Q: The target is a response regulator receiver protein from Alphaproteobacteria: MRLERLAYVDDDPDIREIARFALVELGGLDVRCWSGGAAFLAAAHDAWMPQMVLLDLGMPGLSGAEVVAAMRRDPTLRTVPVLVLTAVPDPARAVEGLGGVAGWLAKPFDPLRLAAAVRAVWVGREAQ

The starting nanobody is: QVQLVESGGGLVQAGGSLRLSCAASGSINDRRITGWYRQAPGKQRELVAAIFKFGFTLYADSVKGRFTISRDNAKNTVYLQMNSLKPGDTAVYYCNLYRSVNNEDEEYWGQGTQVTVSS

This is the structural model for those sequences.
Amino acid sequence: MRLERLAYVDDDPDIREIARFALVELGGLDVRCWSGGAAFLAAAHDAWMPQMVLLDLGMPGLSGAEVVAAMRRDPTLRTVPVLVLTAVPDPARAVEGLGGVAGWLAKPFDPLRLAAAVRAVWVGREAQ
Amino acid sequence: QVQLVESGGGLVQAGGSLRLSCAASGSINDRRITGWYRQAPGKQRELVAAIFKFGFTLYADSVKGRFTISRDNAKNTVYLQMNSLKPGDTAVYYCNLYRSVNNEDEEYWGQGTQVTVSS
């Protein structure tokens, strides 16, 4: 199944705009953004269901682990893969505590390469 | 609602310079991203450069260091300064305005201006 619908969760409005340009205009994806984990989790995902969630770990409020855990308890979101965005020095260690994430990408990201990187994770997920 | 008109194209010798202009007939307020794309015959349209509301800029690898995108909000105009032009830069250049509001996207394209770089 081809990746088409992507949720992007990040509290920084400027980074959200750059990411939408990169993923929608340059990458051709159907992207919806949320300003935080709580807003994403509160949304009704009935008319538009993400195939993957790109989740910024650097947000105030709910931690990345709390967002993933909440997704796994939600019948509509429990199987949706999560790709983590992080600027921490050791991203692999940071994501080890996050049950069932599909991978991670470093921040800052290159807007010209973001869509290809996301698609590579999607394809690699299916190969497993 | 928004019309984009490109100008400044033409024929130029390799190593020369051109400045493209993109005039907008509406406000290009702080929620807009303006970009330049190009399309050579038989090729897909590709991004050349983009400028964001706070001055963040992007350049394709093929033009980095040679082209500069800039914006004059008072004139409602975006510019592309093209230096050290090469025959491979020959294409129709299009101005694009992209706006994203509340998970809805709007996009506007100019008619294009031809740039031809002779060797």

Where do they meet?

A: The site is a helical face of the target, from Pro13 to Leu26, plus loop residues Pro111 to Arg113. Its hydrophobic Ile18 and Phe21 lie among charged Asp14, Glu17, Arg20 and Glu25. Numbering runs sequentially along each chain, without an antibody scheme. All structures and binding effects here are computed predictions, not laboratory measurements.

Q: What do the nanobody mutations R32W, I33V, L58F and S100N do together?

A: The design ranks worse than the start, which remains the current lead. Originally, CDR1's Ile33 and CDR2's Leu58 rest on target Phe21, and CDR3's Ser100 hydrogen-bonds to target Arg20. The variant cannot be placed reliably, so the cause is unclear.

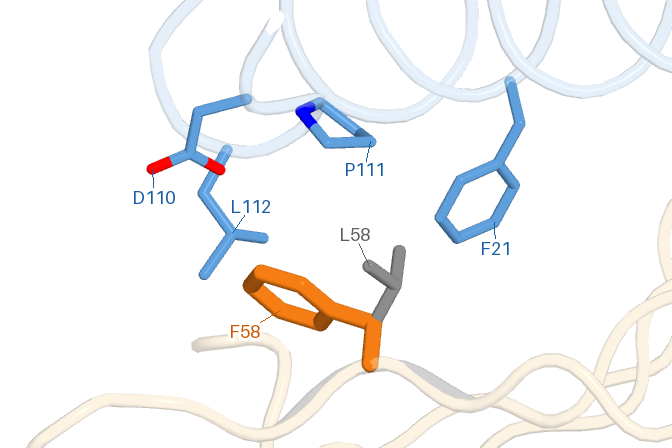
L58F overlaid on the earlier pose, with the old side chain gray, the new one orange, and target Phe21, Asp110, Pro111 and Leu112 blue. Only one of the repeated predictions is pictured each time, with dashes for its possible hydrogen bonds; the text follows the consensus of the predictions, so the two can differ.

Q: What about F56W with D105N?

A: Predicted affinity falls. In the current lead, CDR2's Phe56 touches target Ile18 and CDR3's Asp105 forms a salt bridge with target Arg20. Extra bulk or lost charge could be responsible, but the new pose is uncertain.

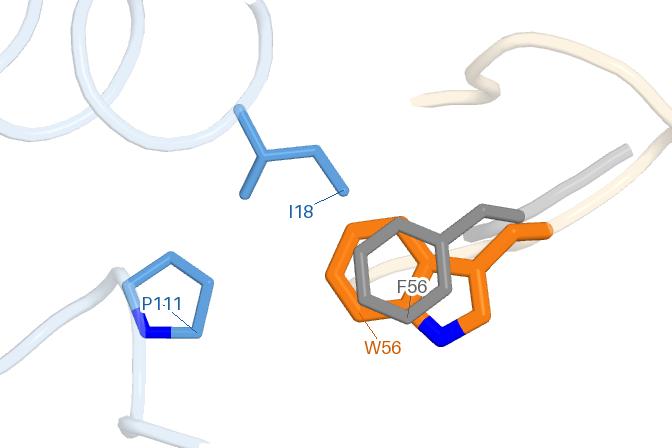
F56W beside target Ile18 and Pro111.

Q: And K53S with Y98F?

A: This design is predicted to bind far better and becomes the current lead. In CDR2, Lys53 has no stable partner, whereas Ser53 hydrogen-bonds to target Glu17 through backbone and side chain. In CDR3, Phe98 keeps tyrosine's contacts with target Phe21 and Glu25 and adds Arg20 and Val24. The nanobody's Arg31 also gains salt bridges to target Asp14 and Glu17, though its Asp61 loses one to target Arg113. Either mutation could drive the gain.

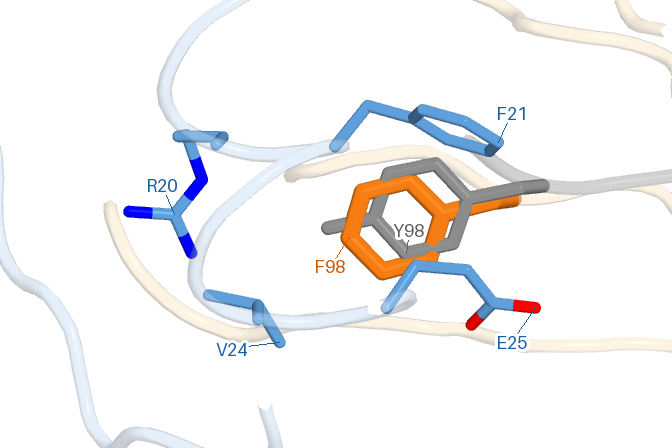
Y98F among target Arg20, Phe21, Val24 and Glu25.

Q: What does F98V do?

A: Predicted binding holds about level, and Phe98 stays. Valine touches only target Glu25, so the ring's wider contacts appear dispensable here.

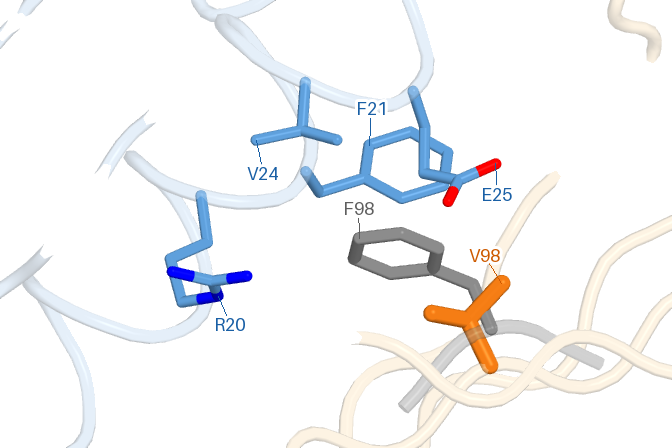
F98V with target Arg20, Phe21, Val24 and Glu25.

Q: How do R31E and F52Y fare?

A: They are predicted to diminish binding greatly, leaving no trustworthy pose. R31E puts a negative charge where CDR1 pairs with target Asp14 and Glu17, while F52Y adds a hydroxyl to a CDR2 ring lying against target Glu17, Ile18 and Phe21. Repulsion and crowding are both plausible.

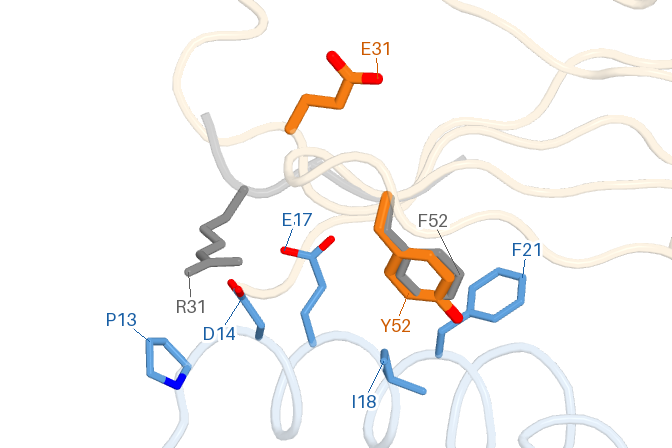
F52Y and R31E overlaid on the earlier pose, with target Pro13, Asp14, Glu17, Ile18 and Phe21.

Q: What about S100Q?

A: It ranks about the same, so Ser100 stays. Glutamine loses the hydrogen bond to target Arg20 but still lies against it, suggesting that bond matters little.

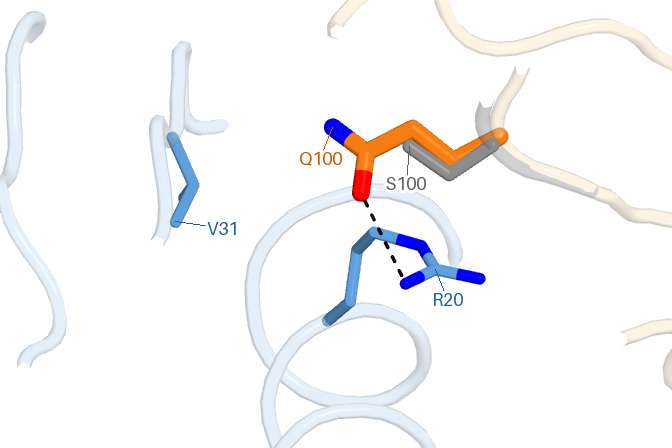
S100Q near target Arg20 and Val31.

Q: And L58I with N96Q?

A: By the model, this design is less likely to bind. Ile58 keeps target Phe21 and Pro111 but loses Leu112. In CDR3, Gln96 hydrogen-bonds to target Glu25, which asparagine only grazes. An added bond evidently does not guarantee a gain.

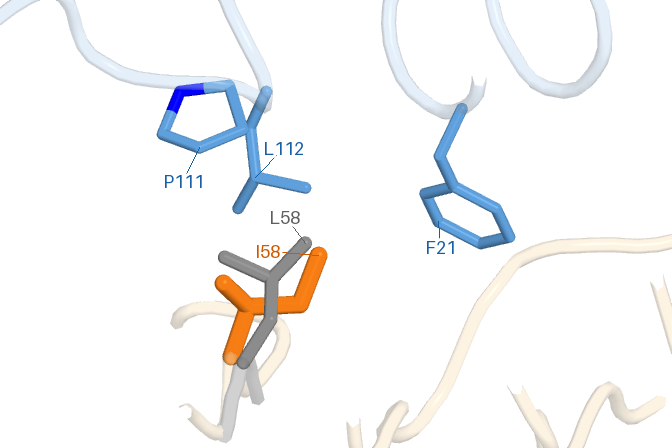
L58I beside target Phe21, Pro111 and Leu112.

Q: What happens with F52L?

A: Predicted affinity falls sharply, and the pose becomes uncertain. Leucine is still hydrophobic, so the loss suggests that target Glu17, Ile18 and Phe21 need the broad, flat surface of the phenylalanine ring.

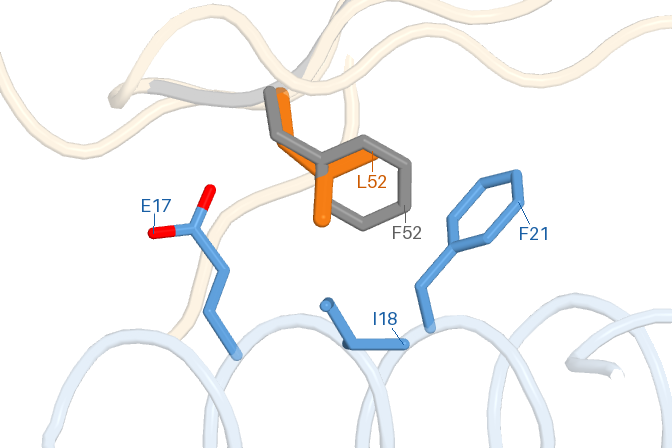
F52L with target Glu17, Ile18 and Phe21.

Q: And F56Y?

A: It is predicted to boost binding and joins the current lead. Either ring rests on target Ile18, and the nanobody's Asp61 regains its salt bridge to target Arg113. The local contacts do not explain why a hydroxyl helps.

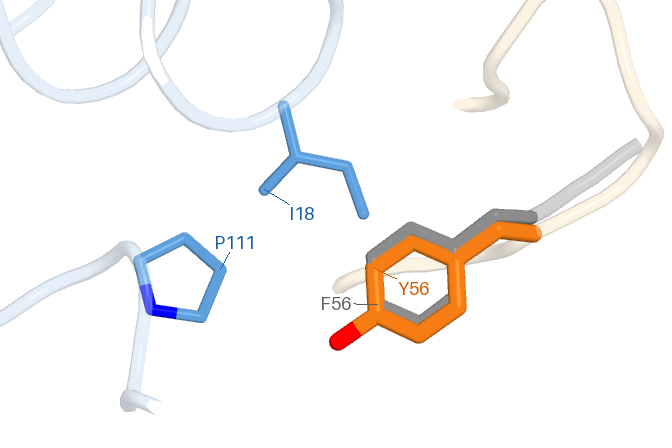
F56Y beside target Ile18 and Pro111.

Q: How does S100G compare?

A: It ranks worse. Glycine's backbone hydrogen-bonds to target Arg20, but no side chain remains to lean on it, and the nanobody's Arg31 loses target Pro13 and Asp14. Lost packing or a looser CDR3 may be the cost.

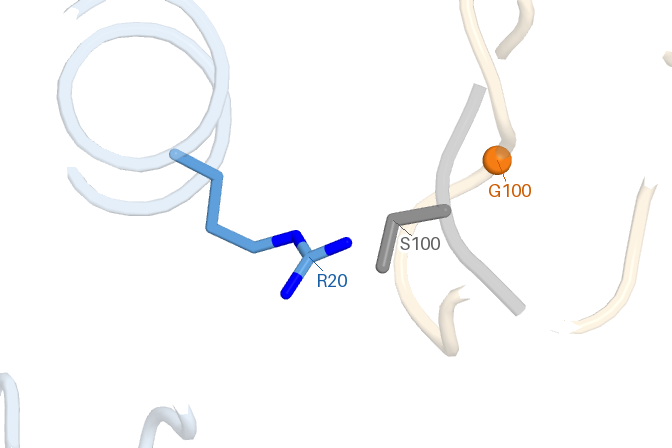
S100G next to target Arg20.

Q: What does E107R do?

A: Predicted affinity rises, making this the current lead. CDR3's Glu107 sits near target Glu25, acid against acid, whereas arginine forms a salt bridge with it. Turning repulsion into attraction probably outweighs the lost hydrogen bond between framework Tyr37 and that same glutamate.

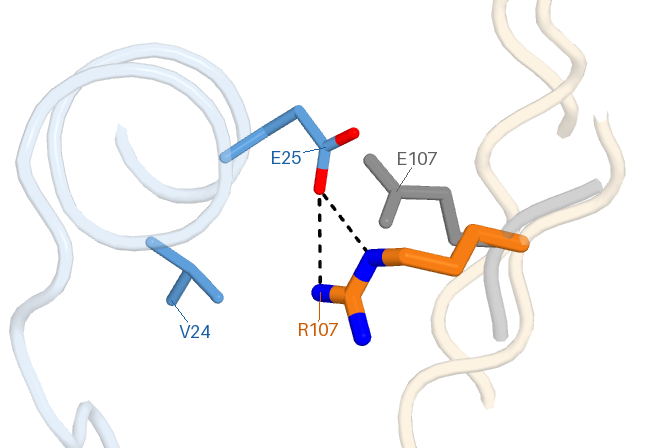
E107R near target Val24 and Glu25.

Q: What about F54Y with R107G?

A: The pair is predicted to bind far worse. Glycine gives up the bridge to target Glu25, and CDR2's Tyr54 keeps target Asp14 and Glu17 but loses Ile18. The nanobody's Arg31 also loses its salt bridges. Weaker charge pairing is a likely cause, though neither mutation is isolated.

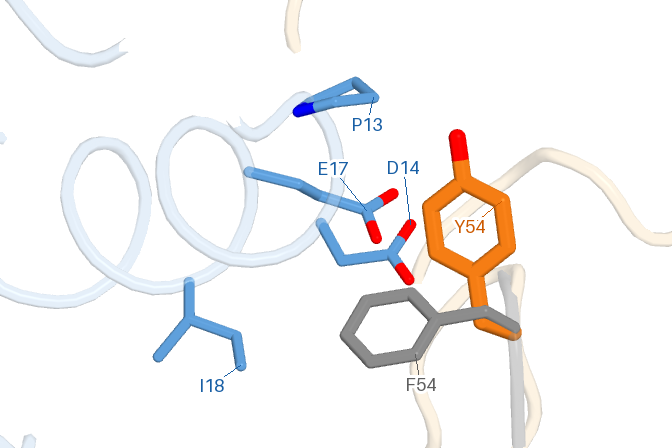
F54Y among target Pro13, Asp14, Glu17 and Ile18.

Q: And L58I with S100T?

A: The ranking barely moves, and neither is kept. Here Ile58 retains all of leucine's partners. Thr100 touches target Arg20 without a hydrogen bond, and the nanobody's Ser53 loses its bonds to target Glu17, perhaps offset by new packing from its Tyr56 and Arg107.

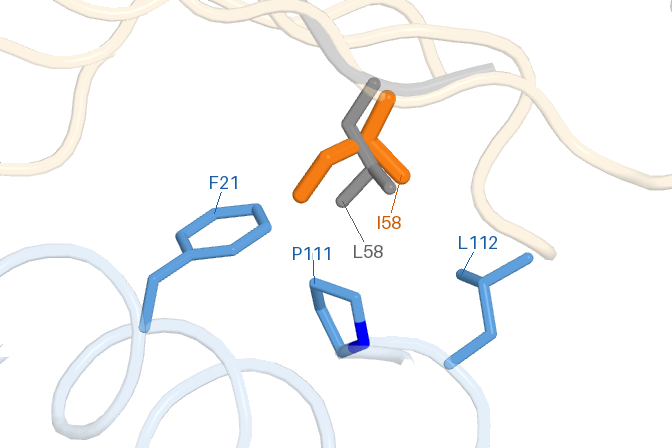
L58I with target Phe21, Pro111 and Leu112.

Q: And S100T alone?

A: Predicted affinity is essentially unchanged, so serine stays. Threonine also carries a hydroxyl, and here it preserves both the packing and the hydrogen bond with target Arg20.

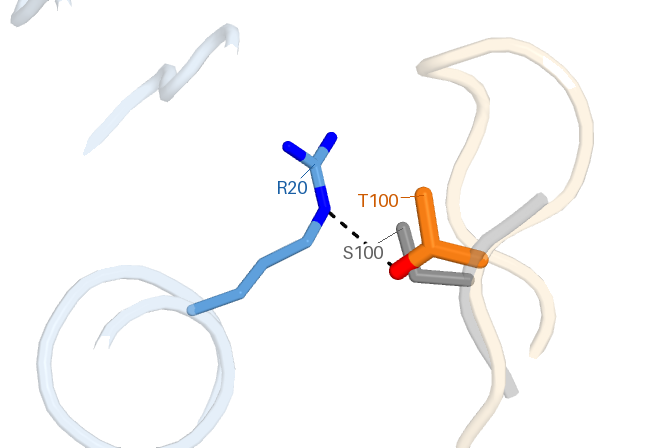
S100T next to target Arg20.

Q: What do S53N, S100T, D105N and R107Q do together?

A: They are predicted to diminish binding. Asn53 lets go of target Glu17, Asn105 trades the bridge to target Arg20 for contact with Val24, and Gln107 only brushes target Glu25. The nanobody's Arg31 loses its bridges too. Thr100 still touches target Arg20 and is neutral alone, so suspicion falls on the other three mutations.

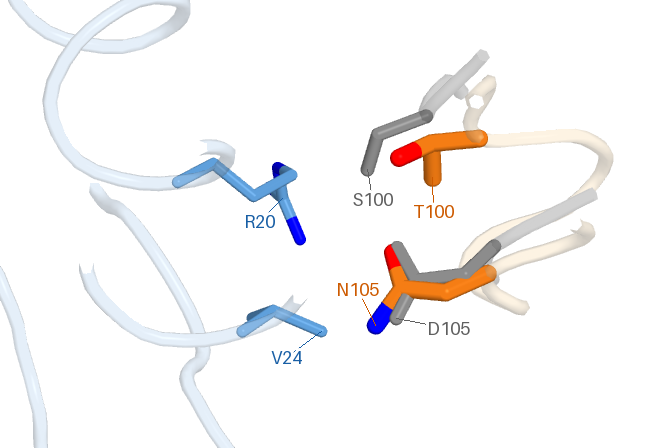
D105N and S100T near target Arg20 and Val24.

Q: How about I33T, T34M, F54N and N103D?

A: This design ranks better and becomes the current lead. Thr33 keeps contact with target Phe21 and adds a hydrogen bond to Glu17, which may suit this border between oily and charged surface. Asn54 retains only target Asp14, and nanobody position 34 has no steady contact either way. CDR3's Asp103 gives up hydrogen bonds to target Arg20 and Cys33. With contacts lost as well as gained, no single mutation can take the credit.

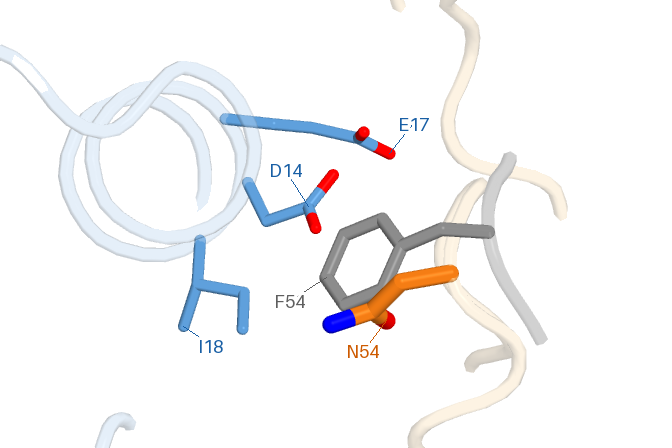
F54N beside target Asp14, Glu17 and Ile18.

Q: And T33V, L58F, S100V and E104I?

A: The model makes this design less likely to bind. Val33 resembles threonine in shape but cannot hydrogen-bond to target Glu17, one possible cause. Phe58 adds contact with target Asp110, Val100 still touches target Arg20, and CDR3 position 104 remains without a stable partner.

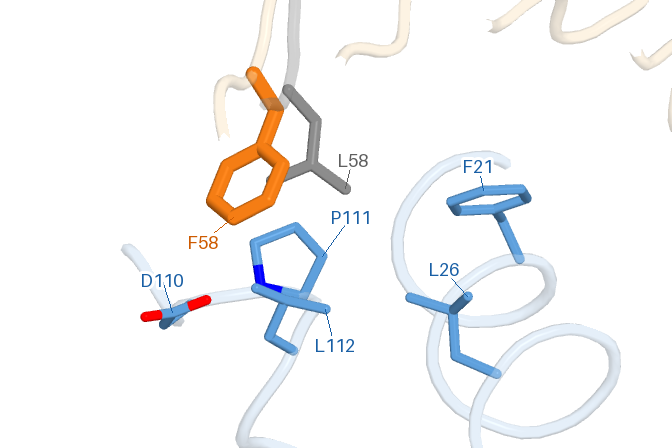
L58F among target Phe21, Leu26, Asp110, Pro111 and Leu112.

Q: What about F52W with F98L?

A: Predicted affinity falls. Trp52 keeps target Ile18 and Phe21 but loses Glu17, and Leu98 reaches only target Glu25. The nanobody's Thr33 also loses its hydrogen bond, and its Ala50 leaves target Phe21. Since valine is tolerated at 98 in an earlier design, the bulky tryptophan is the likelier cause.

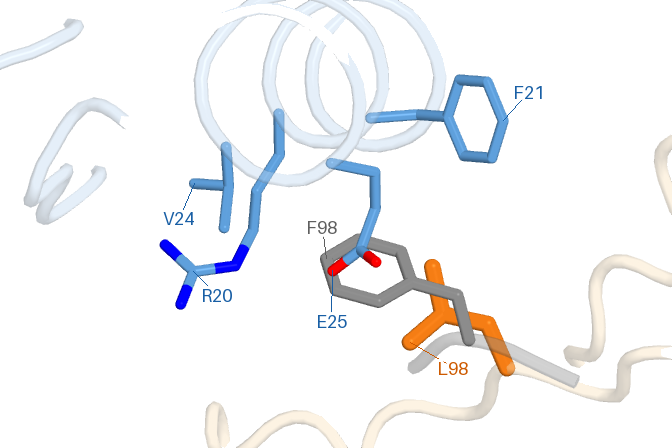
F98L with target Arg20, Phe21, Val24 and Glu25.

Q: Which design ranks best overall?

A: The one carrying I33T, T34M, K53S, F54N, F56Y, Y98F, N103D and E107R. It is predicted to bind far better than the start, with a confidently modelled interface: QVQLVESGGGLVQAGGSLRLSCAASGSINDRRTMGWYRQAPGKQRELVAAIFSNGYTLYADSVKGRFTISRDNAKNTVYLQMNSLKPGDTAVYYCNLFRSVNDEDERYWGQGTQVTVSS

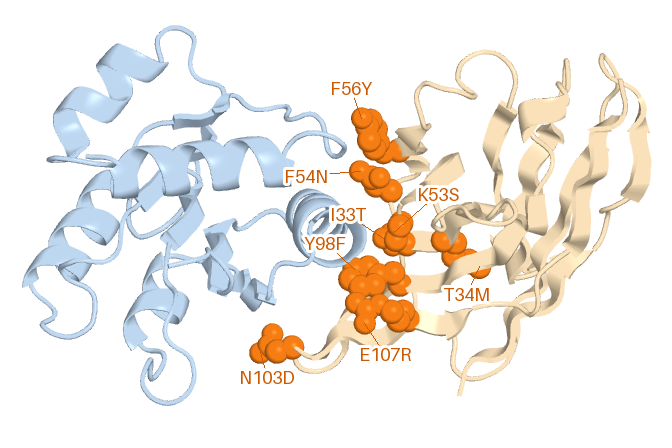
The final complex, with the target pale blue, the nanobody pale orange and side chains that differ from the start as orange spheres.

Q: What does this target want from a binder?

A: The predictions favor a hydrophobic center surrounded by matched charges. The clearest need is nanobody Phe52 against target Ile18 and Phe21, supported by Tyr56 on target Ile18 and Leu58 on the target's loop. Around them, the nanobody's Arg31 pairs with target Asp14 and Glu17, Arg107 with target Glu25, and Asp105 with target Arg20. Small hydroxyl side chains at nanobody positions 33 and 53 hydrogen-bond to target Glu17, though neither is assessed alone.

There is more freedom at nanobody position 98, which accepts phenylalanine or valine, and at 100, which accepts serine, threonine or glutamine. The predictions disfavor leucine at 52, glycine at 100, an acid at 107 facing target Glu25, and combinations that strip away the salt bridges along the helix.